This site poses a mixed chemical problem: a helix carrying aspartates and an arginine runs into a hydrophobic patch beside the N-terminus, so a binder has to satisfy charges, nonpolar side chains and exposed backbone together. The target is a polymerase nucleotidyl transferase domain-containing protein from Desulfoferula mesophilus, and the binder is an antibody Fv.

Target: MLESHQVVRASVFGSLARGEESPESDVDLLVDFGPNRKSLFDLQDLQDDLERVLARKVDLVLFNSIKPRLKPKILAEQIPVL

Starting Fv: VH: QVQLVQSGAEVKKPGSSVKVSCKASGGSIKGHHVSWVRQAPGQGLEWMGWILPILRIRNYAQKFQGRVIITADESSNTAYMELNSLKSEDTAVYYCAKDNFPLLPPLLGGEDDDREIWGQGTMVTVSS VL: DIVLTQTPLSLPVSLGDQASISCRSSQSLLDKKGNNQLHWYLQKPGQSPKLLIYKASNRASGVPDRFSGSGSGTDFTLKISRVEAEDLGVYFCSQDIDRLKWTFGAGTKLELK

Computed backbone of the complex, before any changes:
Amino acid sequence: MLESHQVVRASVFGSLARGEESPESDVDLLVDFGPNRKSLFDLQDLQDDLERVLARKVDLVLFNSIKPRLKPKILAEQIPVL
Amino acid sequence: QVQLVQSGAEVKKPGSSVKVSCKASGGSIKGHHVSWVRQAPGQGLEWMGWILPILRIRNYAQKFQGRVIITADESSNTAYMELNSLKSEDTAVYYCAKDNFPLLPPLLGGEDDDREIWGQGTMVTVSS
Amino acid sequence: DIVLTQTPLSLPVSLGDQASISCRSSQSLLDKKGNNQLHWYLQKPGQSPKLLIYKASNRASGVPDRFSGSGSGTDFTLKISRVEAEDLGVYFCSQDIDRLKWTFGAGTKLELK
């Protein structure tokens, strides 16, 4: 599924990466499409597919869109899945 | 290539628990949903829940919420289903199944769109 | 929960007959991408269920072309053009449209007259 959306890199961060998740926790996911350009519609489409597959709300963040203040913490805690 | 092999048949008393294992070989369960489905004698199929091992995400059918615990051990490539507070109506064959629409790309580049694999089933009998 | 209603529950046939099995869903199984999340399984006596048709009309690998699936939304049909002895058993439809929560039809037993 991630490959069919042209995702080339993906990681989990947030509560799931820290082992602090509850059964209802959102999934925080970093994604990178590499050279592939994606519209906001494409991002929504990926989010919808992930929410179906994970049975959870999914917060998608692009690696290039991490707020500078949060970047060191998120990159340190992230767990690669793709 | 991929096979799911389940633990052997069990006879249990009411009020006890059972834990059935489902070991995969020839492929990883890590990026796949592993579902548990049961079938009472002469009856249809009943979905119990699934686990996605890489994220440790679980989804249970409402009927089993609070009685079922589905787990996975990635190092042994094994999924488990534990059913608590057994009753006679829990007498059934319990199947594990690995889906054919993985979150991650397949390691061997196989045909994932039609490779749903089922274990052989585990008979659990609950009787006094 | 989404309810799947199969008809008939028992389908006696002779070898070589055409067989047709219906599955009706309480809710549409058509997703926003135009895929019907309705699947067909065959369970032979003493065996695990085996996937035959996925997404309403796609044959799984190794499934003979005498099996075909059709339908969309709430009404689906499995057809067997010429029943062979190896086709006998119980057929289930299933759906997983809502966050991969599976439900199954009650089954249709395909058996010799």

All structures and binding effects here are computed rather than measured. Binder residues are marked HC or LC for heavy or light chain, unmarked residues are the target's, and numbering is sequential along each chain. Each candidate is built on the incumbent, the best design so far.

## Candidate 1

HC Ile57→Tyr + HC Pro102→Val + LC Gln37→Glu alters, respectively, packing against Leu54 and Arg56, a backbone partner of Met1, and a hydrogen bond to Arg52. The predicted outcome is a large loss of engagement. No reliable pose emerges, so the contacts cannot explain it.

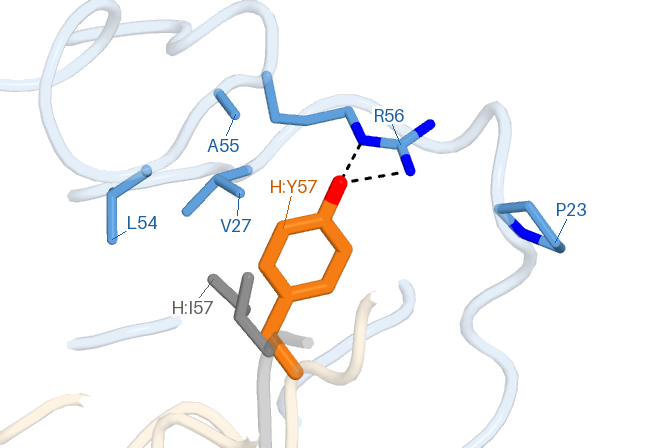
HC Ile57→Tyr near Leu54 and Arg56, with the old side chain gray, the new one orange and target residues blue. In every panel, a dashed line is a polar contact in that particular model; a bond that most other predictions lack is treated as absent in the text.

## Candidate 2

LC Gln37→Phe + LC Ile97→Lys replaces a residue hydrogen-bonded to Arg52 and one that grazes it. The pair seems to enhance predicted affinity and is carried forward. The phenylalanine lies against Arg52, while the lysine makes a backbone hydrogen bond to it. Aromatic rings often suit arginine, though neither mutation is isolated.

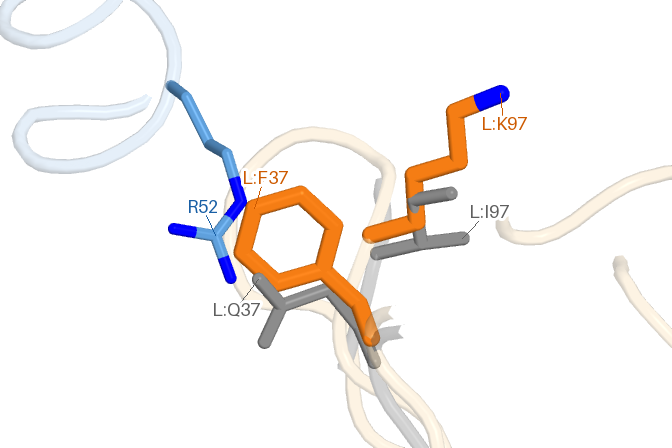
LC Gln37→Phe + LC Ile97→Lys around Arg52.

## Candidate 3

HC Arg58→Tyr + LC Lys97→Arg changes a marginal Arg56 contact and the new backbone partner of Arg52. This binder is predicted to underperform the incumbent. The tyrosine reaches Pro23 and makes a backbone hydrogen bond to Arg56, but LC Arg97 only skims Arg52, a loss that may outweigh those gains.

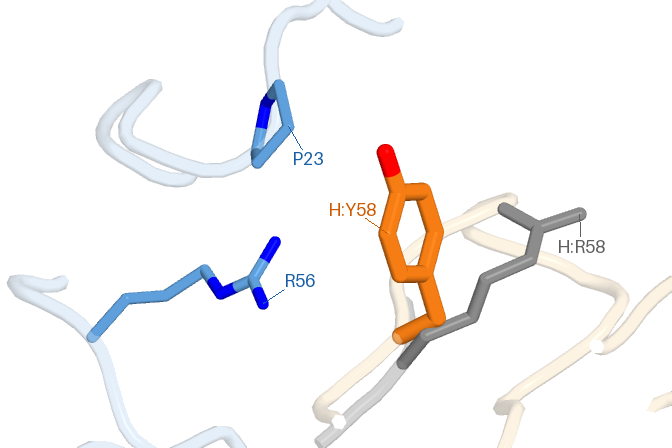
HC Arg58→Tyr with Pro23 and Arg56.

## Candidate 4

HC Leu103→Ile + LC Phe37→Leu changes a residue holding Leu2 by backbone and side chain, plus the ring on Arg52. The computed result is weaker engagement. Both still touch their partners, but the Leu2 hydrogen bond and the aromatic face are gone, and either could matter.

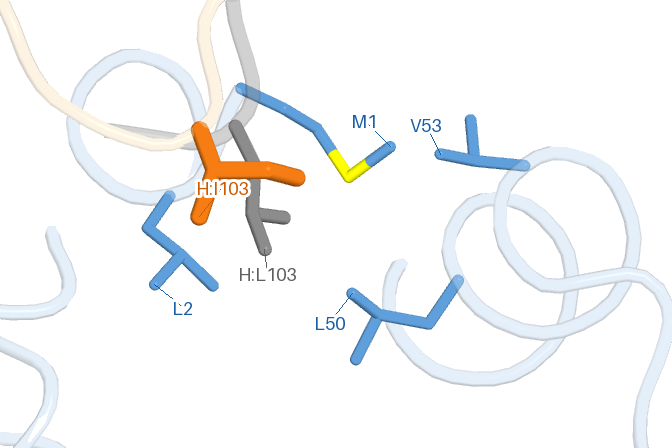
HC Leu103→Ile near Met1, Leu2 and Val53.

## Candidate 5

In HC Pro102→Asp + HC Gly110→Asn, the proline pairs its backbone with Met1 and the glycine has no lasting contact. The mutations appear to raise modelled affinity, and both are kept. The Met1 bond survives, and HC Phe101 now rests on Met1 and Val53, suggesting that the loop settles more favorably.

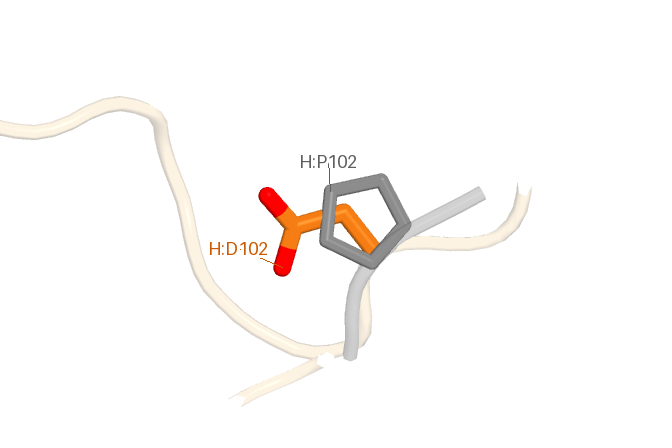
Close-up of HC Pro102→Asp.

## Candidate 6

HC Trp50→Ile + HC Leu55→Phe changes residues covering Leu54 and, for the tryptophan, Ala55. The binder is expected to fall far below the incumbent. Its pose is uncertain, but losing the broad indole surface is a plausible cause.

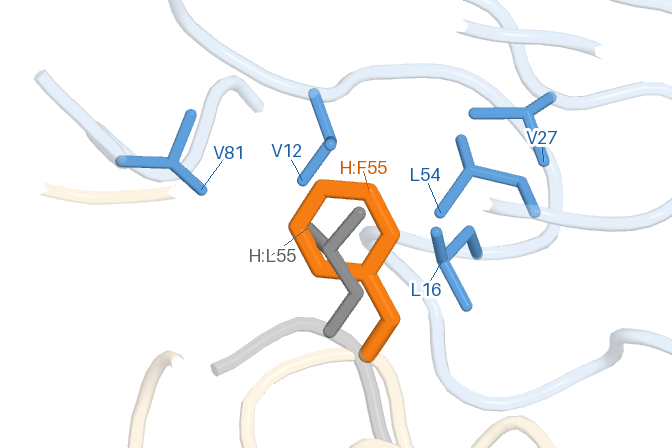
HC Leu55→Phe near Val12, Leu54 and Val81.

## Candidate 7

In HC Val34→Leu + HC Leu108→Arg + LC Arg99→Tyr, only the last position has a steady contact, with Ala55. Predicted engagement is essentially unchanged, so the incumbent stays. The tyrosine leans on Arg52 instead, possibly an even trade.

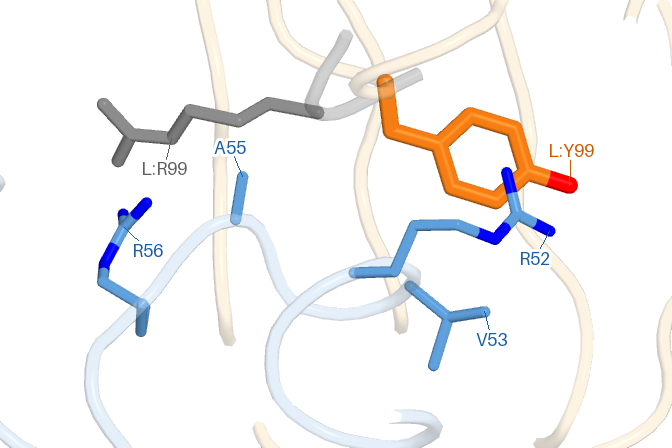
LC Arg99→Tyr near Arg52 and Ala55.

## Candidate 8

HC Arg58→Gln + HC Leu103→Val + LC Leu100→Phe changes the partners of Arg56, Leu2 and Val53, respectively. The set seems to diminish predicted affinity. The backbone bonds persist and the phenylalanine adds one to Arg52, but the valine loses its packing against Leu2, which may contribute.

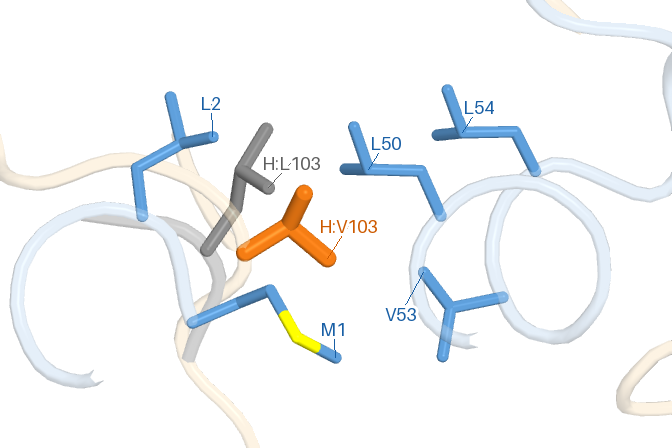
HC Leu103→Val near Leu2, Leu50 and Val53.

## Candidate 9

HC His33→Tyr + HC Leu104→Met + LC Lys97→Glu replaces a histidine hydrogen-bonded to the Val53 backbone, and residues now just brushing Val81 and Arg52. This binder is predicted to trail the incumbent badly. No dependable pose results; perhaps tyrosine is too long to reproduce the histidine's bond.

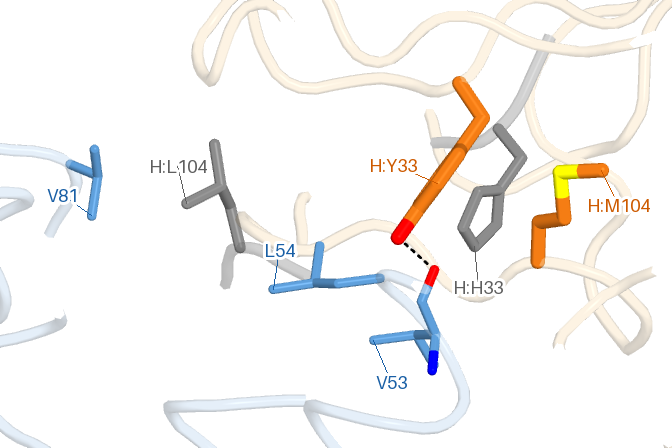
HC His33→Tyr + HC Leu104→Met with Val53, Leu54 and Val81.

## Candidate 10

HC Leu55→Gly + LC Lys32→Tyr changes a Leu54 contact and the salt bridge to Asp48. The outcome is a large loss in computed engagement. Glycine only grazes Leu16, while tyrosine hydrogen-bonds to Asp45 and Asp48. Those neutral bonds probably cannot repay the missing hydrophobic cover and charge pairing.

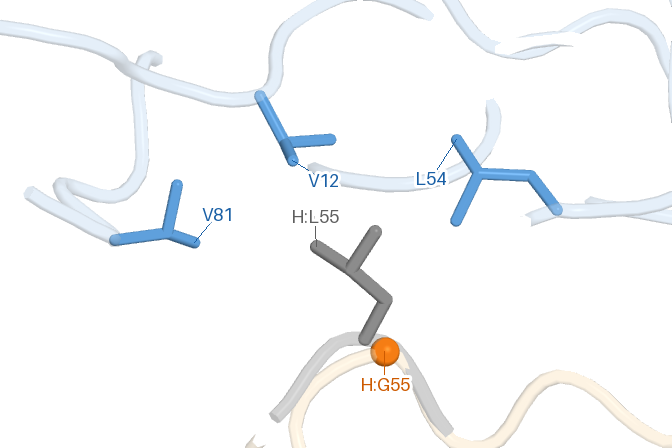
HC Leu55→Gly with Val12, Leu54 and Val81.

## Candidate 11

HC Leu104→Phe + LC Phe37→Gln enlarges a residue skimming Val81 and reverts the ring on Arg52. Modelled affinity appears to drop sharply. HC Phe104 gains Leu2 and Val81, but the glutamine no longer holds Arg52, hinting that the LC ring matters.

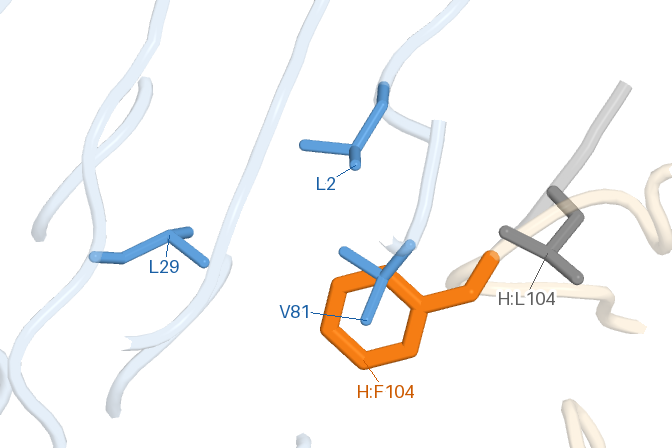
HC Leu104→Phe with Leu2, Leu29 and Val81.

## Candidate 12

HC Leu104→Trp + LC Lys32→Asn changes the same faint Val81 contact and the Asp48 salt bridge. The binder is expected to underperform the incumbent. Tryptophan spreads over Leu2, Glu3, Val7 and Leu82, but HC Pro105 loses Leu82 and the asparagine disengages. Extra packing apparently does not offset these losses.

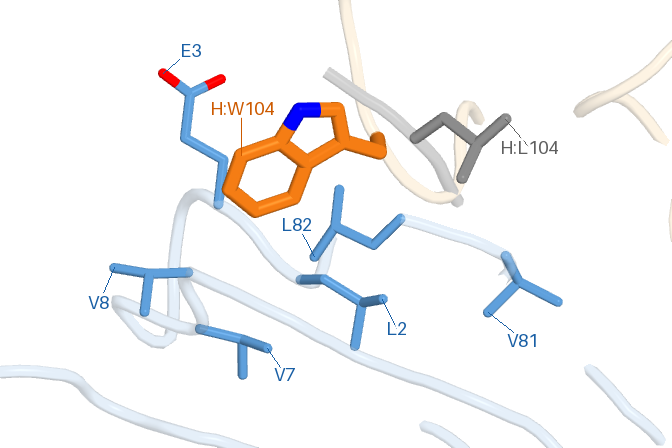
HC Leu104→Trp near Leu2, Glu3, Val7 and Leu82.

## Candidate 13

HC Leu55→Trp + HC Asn59→Pro + LC Arg99→Ile changes residues that cover Leu54, brush Ala55 and rest on Ala55, respectively. The predicted result is a severe loss of engagement. No trustworthy pose remains; tryptophan might crowd the patch, or proline might distort the backbone.

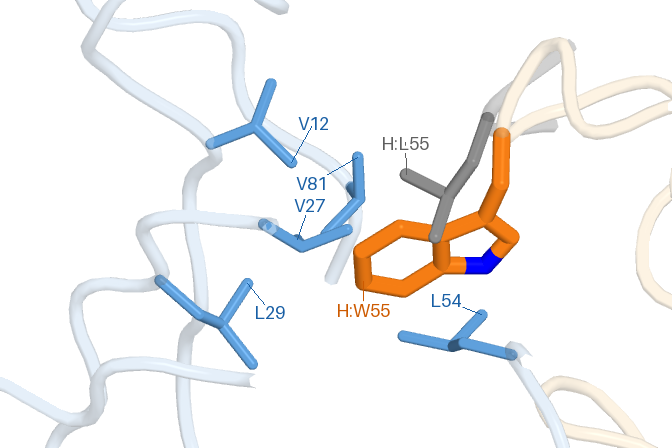
HC Leu55→Trp near Val12, Leu29, Leu54 and Val81.

## Candidate 14

HC Leu55→Phe + HC Leu103→Ile changes the partners of Leu54 and Leu2. The pair seems to leave predicted affinity intact and is not adopted. Phenylalanine reaches Val12, Leu29, Leu54 and Val81, and isoleucine keeps the Leu2 backbone bond. This tolerance casts suspicion on their earlier companions, HC Trp50→Ile and LC Phe37→Leu.

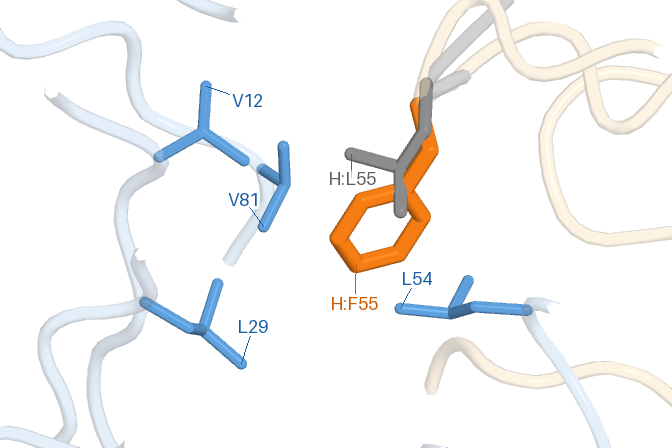
HC Leu55→Phe with Val12, Leu29, Leu54 and Val81.

## Candidate 15

In HC Leu108→Arg + LC Asp31→Asn + LC Leu100→Arg, only the last position steadily touches the target, at Val53. This binder is predicted to outbind the incumbent and replaces it. LC Arg100 lies against Val53 and Arg52 despite the like charge, and LC Lys97 regains its Arg52 bond. Each mutation makes the binder more positive, which may suit the helix's aspartates, but none is tested alone.

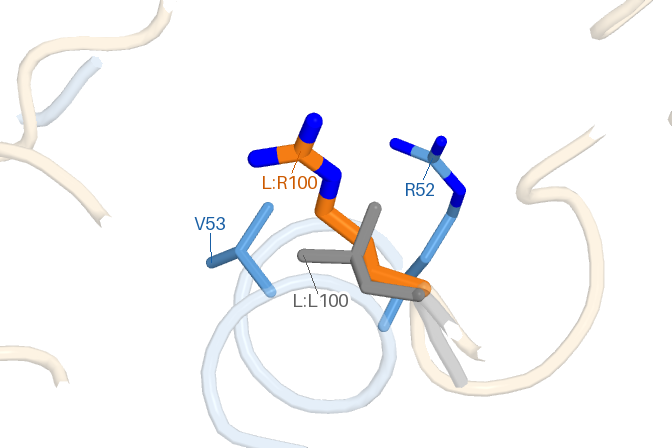
LC Leu100→Arg with Arg52 and Val53.

## Candidate 16

LC Lys32→Arg + LC Lys97→Val changes the Asp48 salt bridge and a backbone partner of Arg52. The pair appears to lower computed affinity. Both interactions disappear even though arginine keeps the charge, suggesting that the bridge also depends on geometry.

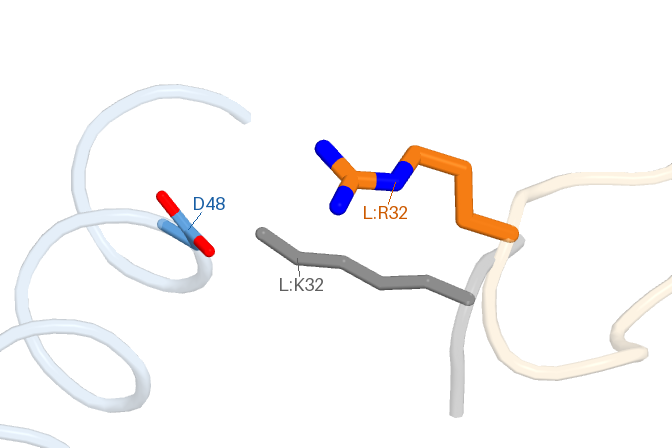
LC Lys32→Arg with Asp48.

## Candidate 17

HC Leu103→Val + LC Phe37→Asn + LC Arg99→Phe changes the partners of Leu2, Arg52 and Ala55, whose backbone the arginine now hydrogen-bonds. The binder is predicted to lag far behind the incumbent. Valine keeps Leu2, but asparagine releases Arg52, phenylalanine moves to Val53, the pose shifts and the Asp48 bridge breaks. The LC mutations look the likelier cause.

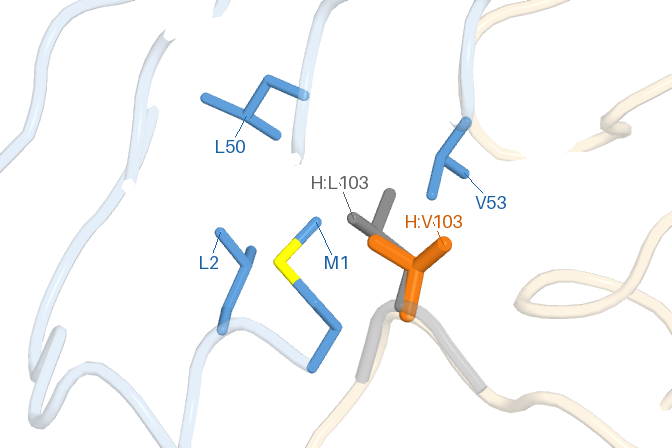
HC Leu103→Val near Met1, Leu2 and Val53.

## Candidate 18

LC Lys32→Ser + LC Arg99→Tyr replaces the side chains bonded to Asp48 and the Ala55 backbone. The modelled outcome is a loss of engagement. Serine makes no lasting contact, tyrosine moves onto Arg52 and Val53, and LC Asp96 loses its Arg52 salt bridge. Since this tyrosine is tolerated in candidate 7, the serine is the stronger suspect, although the background differs.

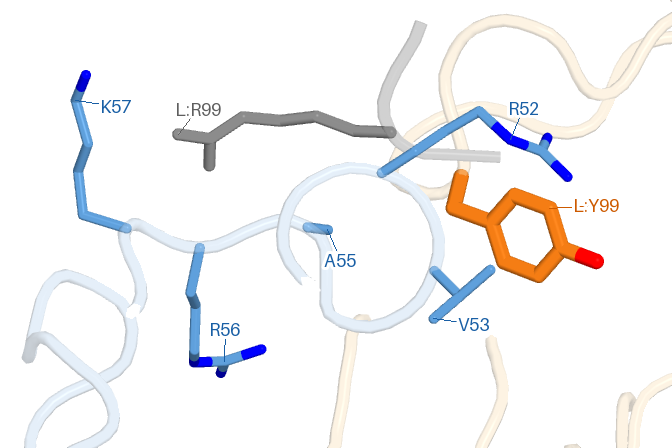
LC Arg99→Tyr near Arg52, Val53 and Ala55.

## What the predictions favor

The best design is candidate 15, with far better predicted binding than the start. It carries HC Pro102→Asp + HC Leu108→Arg + HC Gly110→Asn + LC Asp31→Asn + LC Gln37→Phe + LC Ile97→Lys + LC Leu100→Arg.

Final Fv: VH: QVQLVQSGAEVKKPGSSVKVSCKASGGSIKGHHVSWVRQAPGQGLEWMGWILPILRIRNYAQKFQGRVIITADESSNTAYMELNSLKSEDTAVYYCAKDNFDLLPPLRGNEDDDREIWGQGTMVTVSS VL: DIVLTQTPLSLPVSLGDQASISCRSSQSLLNKKGNNFLHWYLQKPGQSPKLLIYKASNRASGVPDRFSGSGSGTDFTLKISRVEAEDLGVYFCSQDKDRRKWTFGAGTKLELK

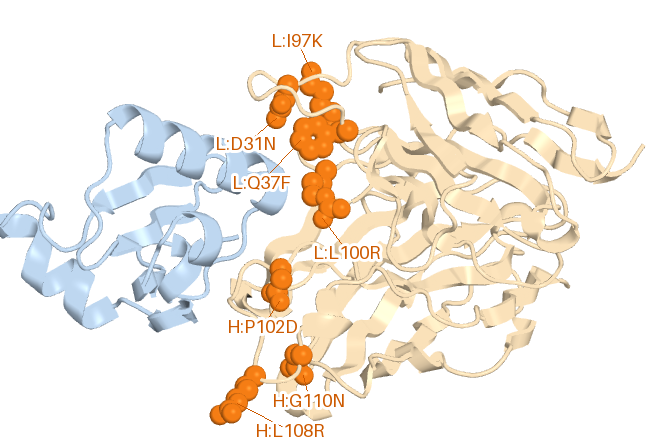
The final complex, with the target pale blue, the binder pale orange and the mutated side chains as orange spheres.

Every candidate combines mutations, so preferences at single positions are inferences. Along the charged helix, the predictions favor LC Lys32 and LC Lys33 facing the aspartates. Arg52 is best surrounded by aromatic LC Phe37, acidic LC Asp96 and a backbone bond involving LC Lys97, with LC Arg100 accepted alongside and LC Arg99 on Ala55.

Over Val53 to Ala55, they favor hydrogen-bonding HC His33, broad HC Trp50, aliphatic HC Ile57, and leucine or phenylalanine at HC position 55. At the N-terminus, they favor backbone pairing through HC Asp102 and HC Leu103, with hydrophobic cover from that leucine and HC Phe101.

Avoid replacing LC Lys32 or LC Phe37, as every candidate that does so loses predicted affinity. Be wary of stripping the side chain from HC Leu55 or enlarging HC Leu104: added packing there does not rescue designs that give up their hold on Asp48 or Arg52.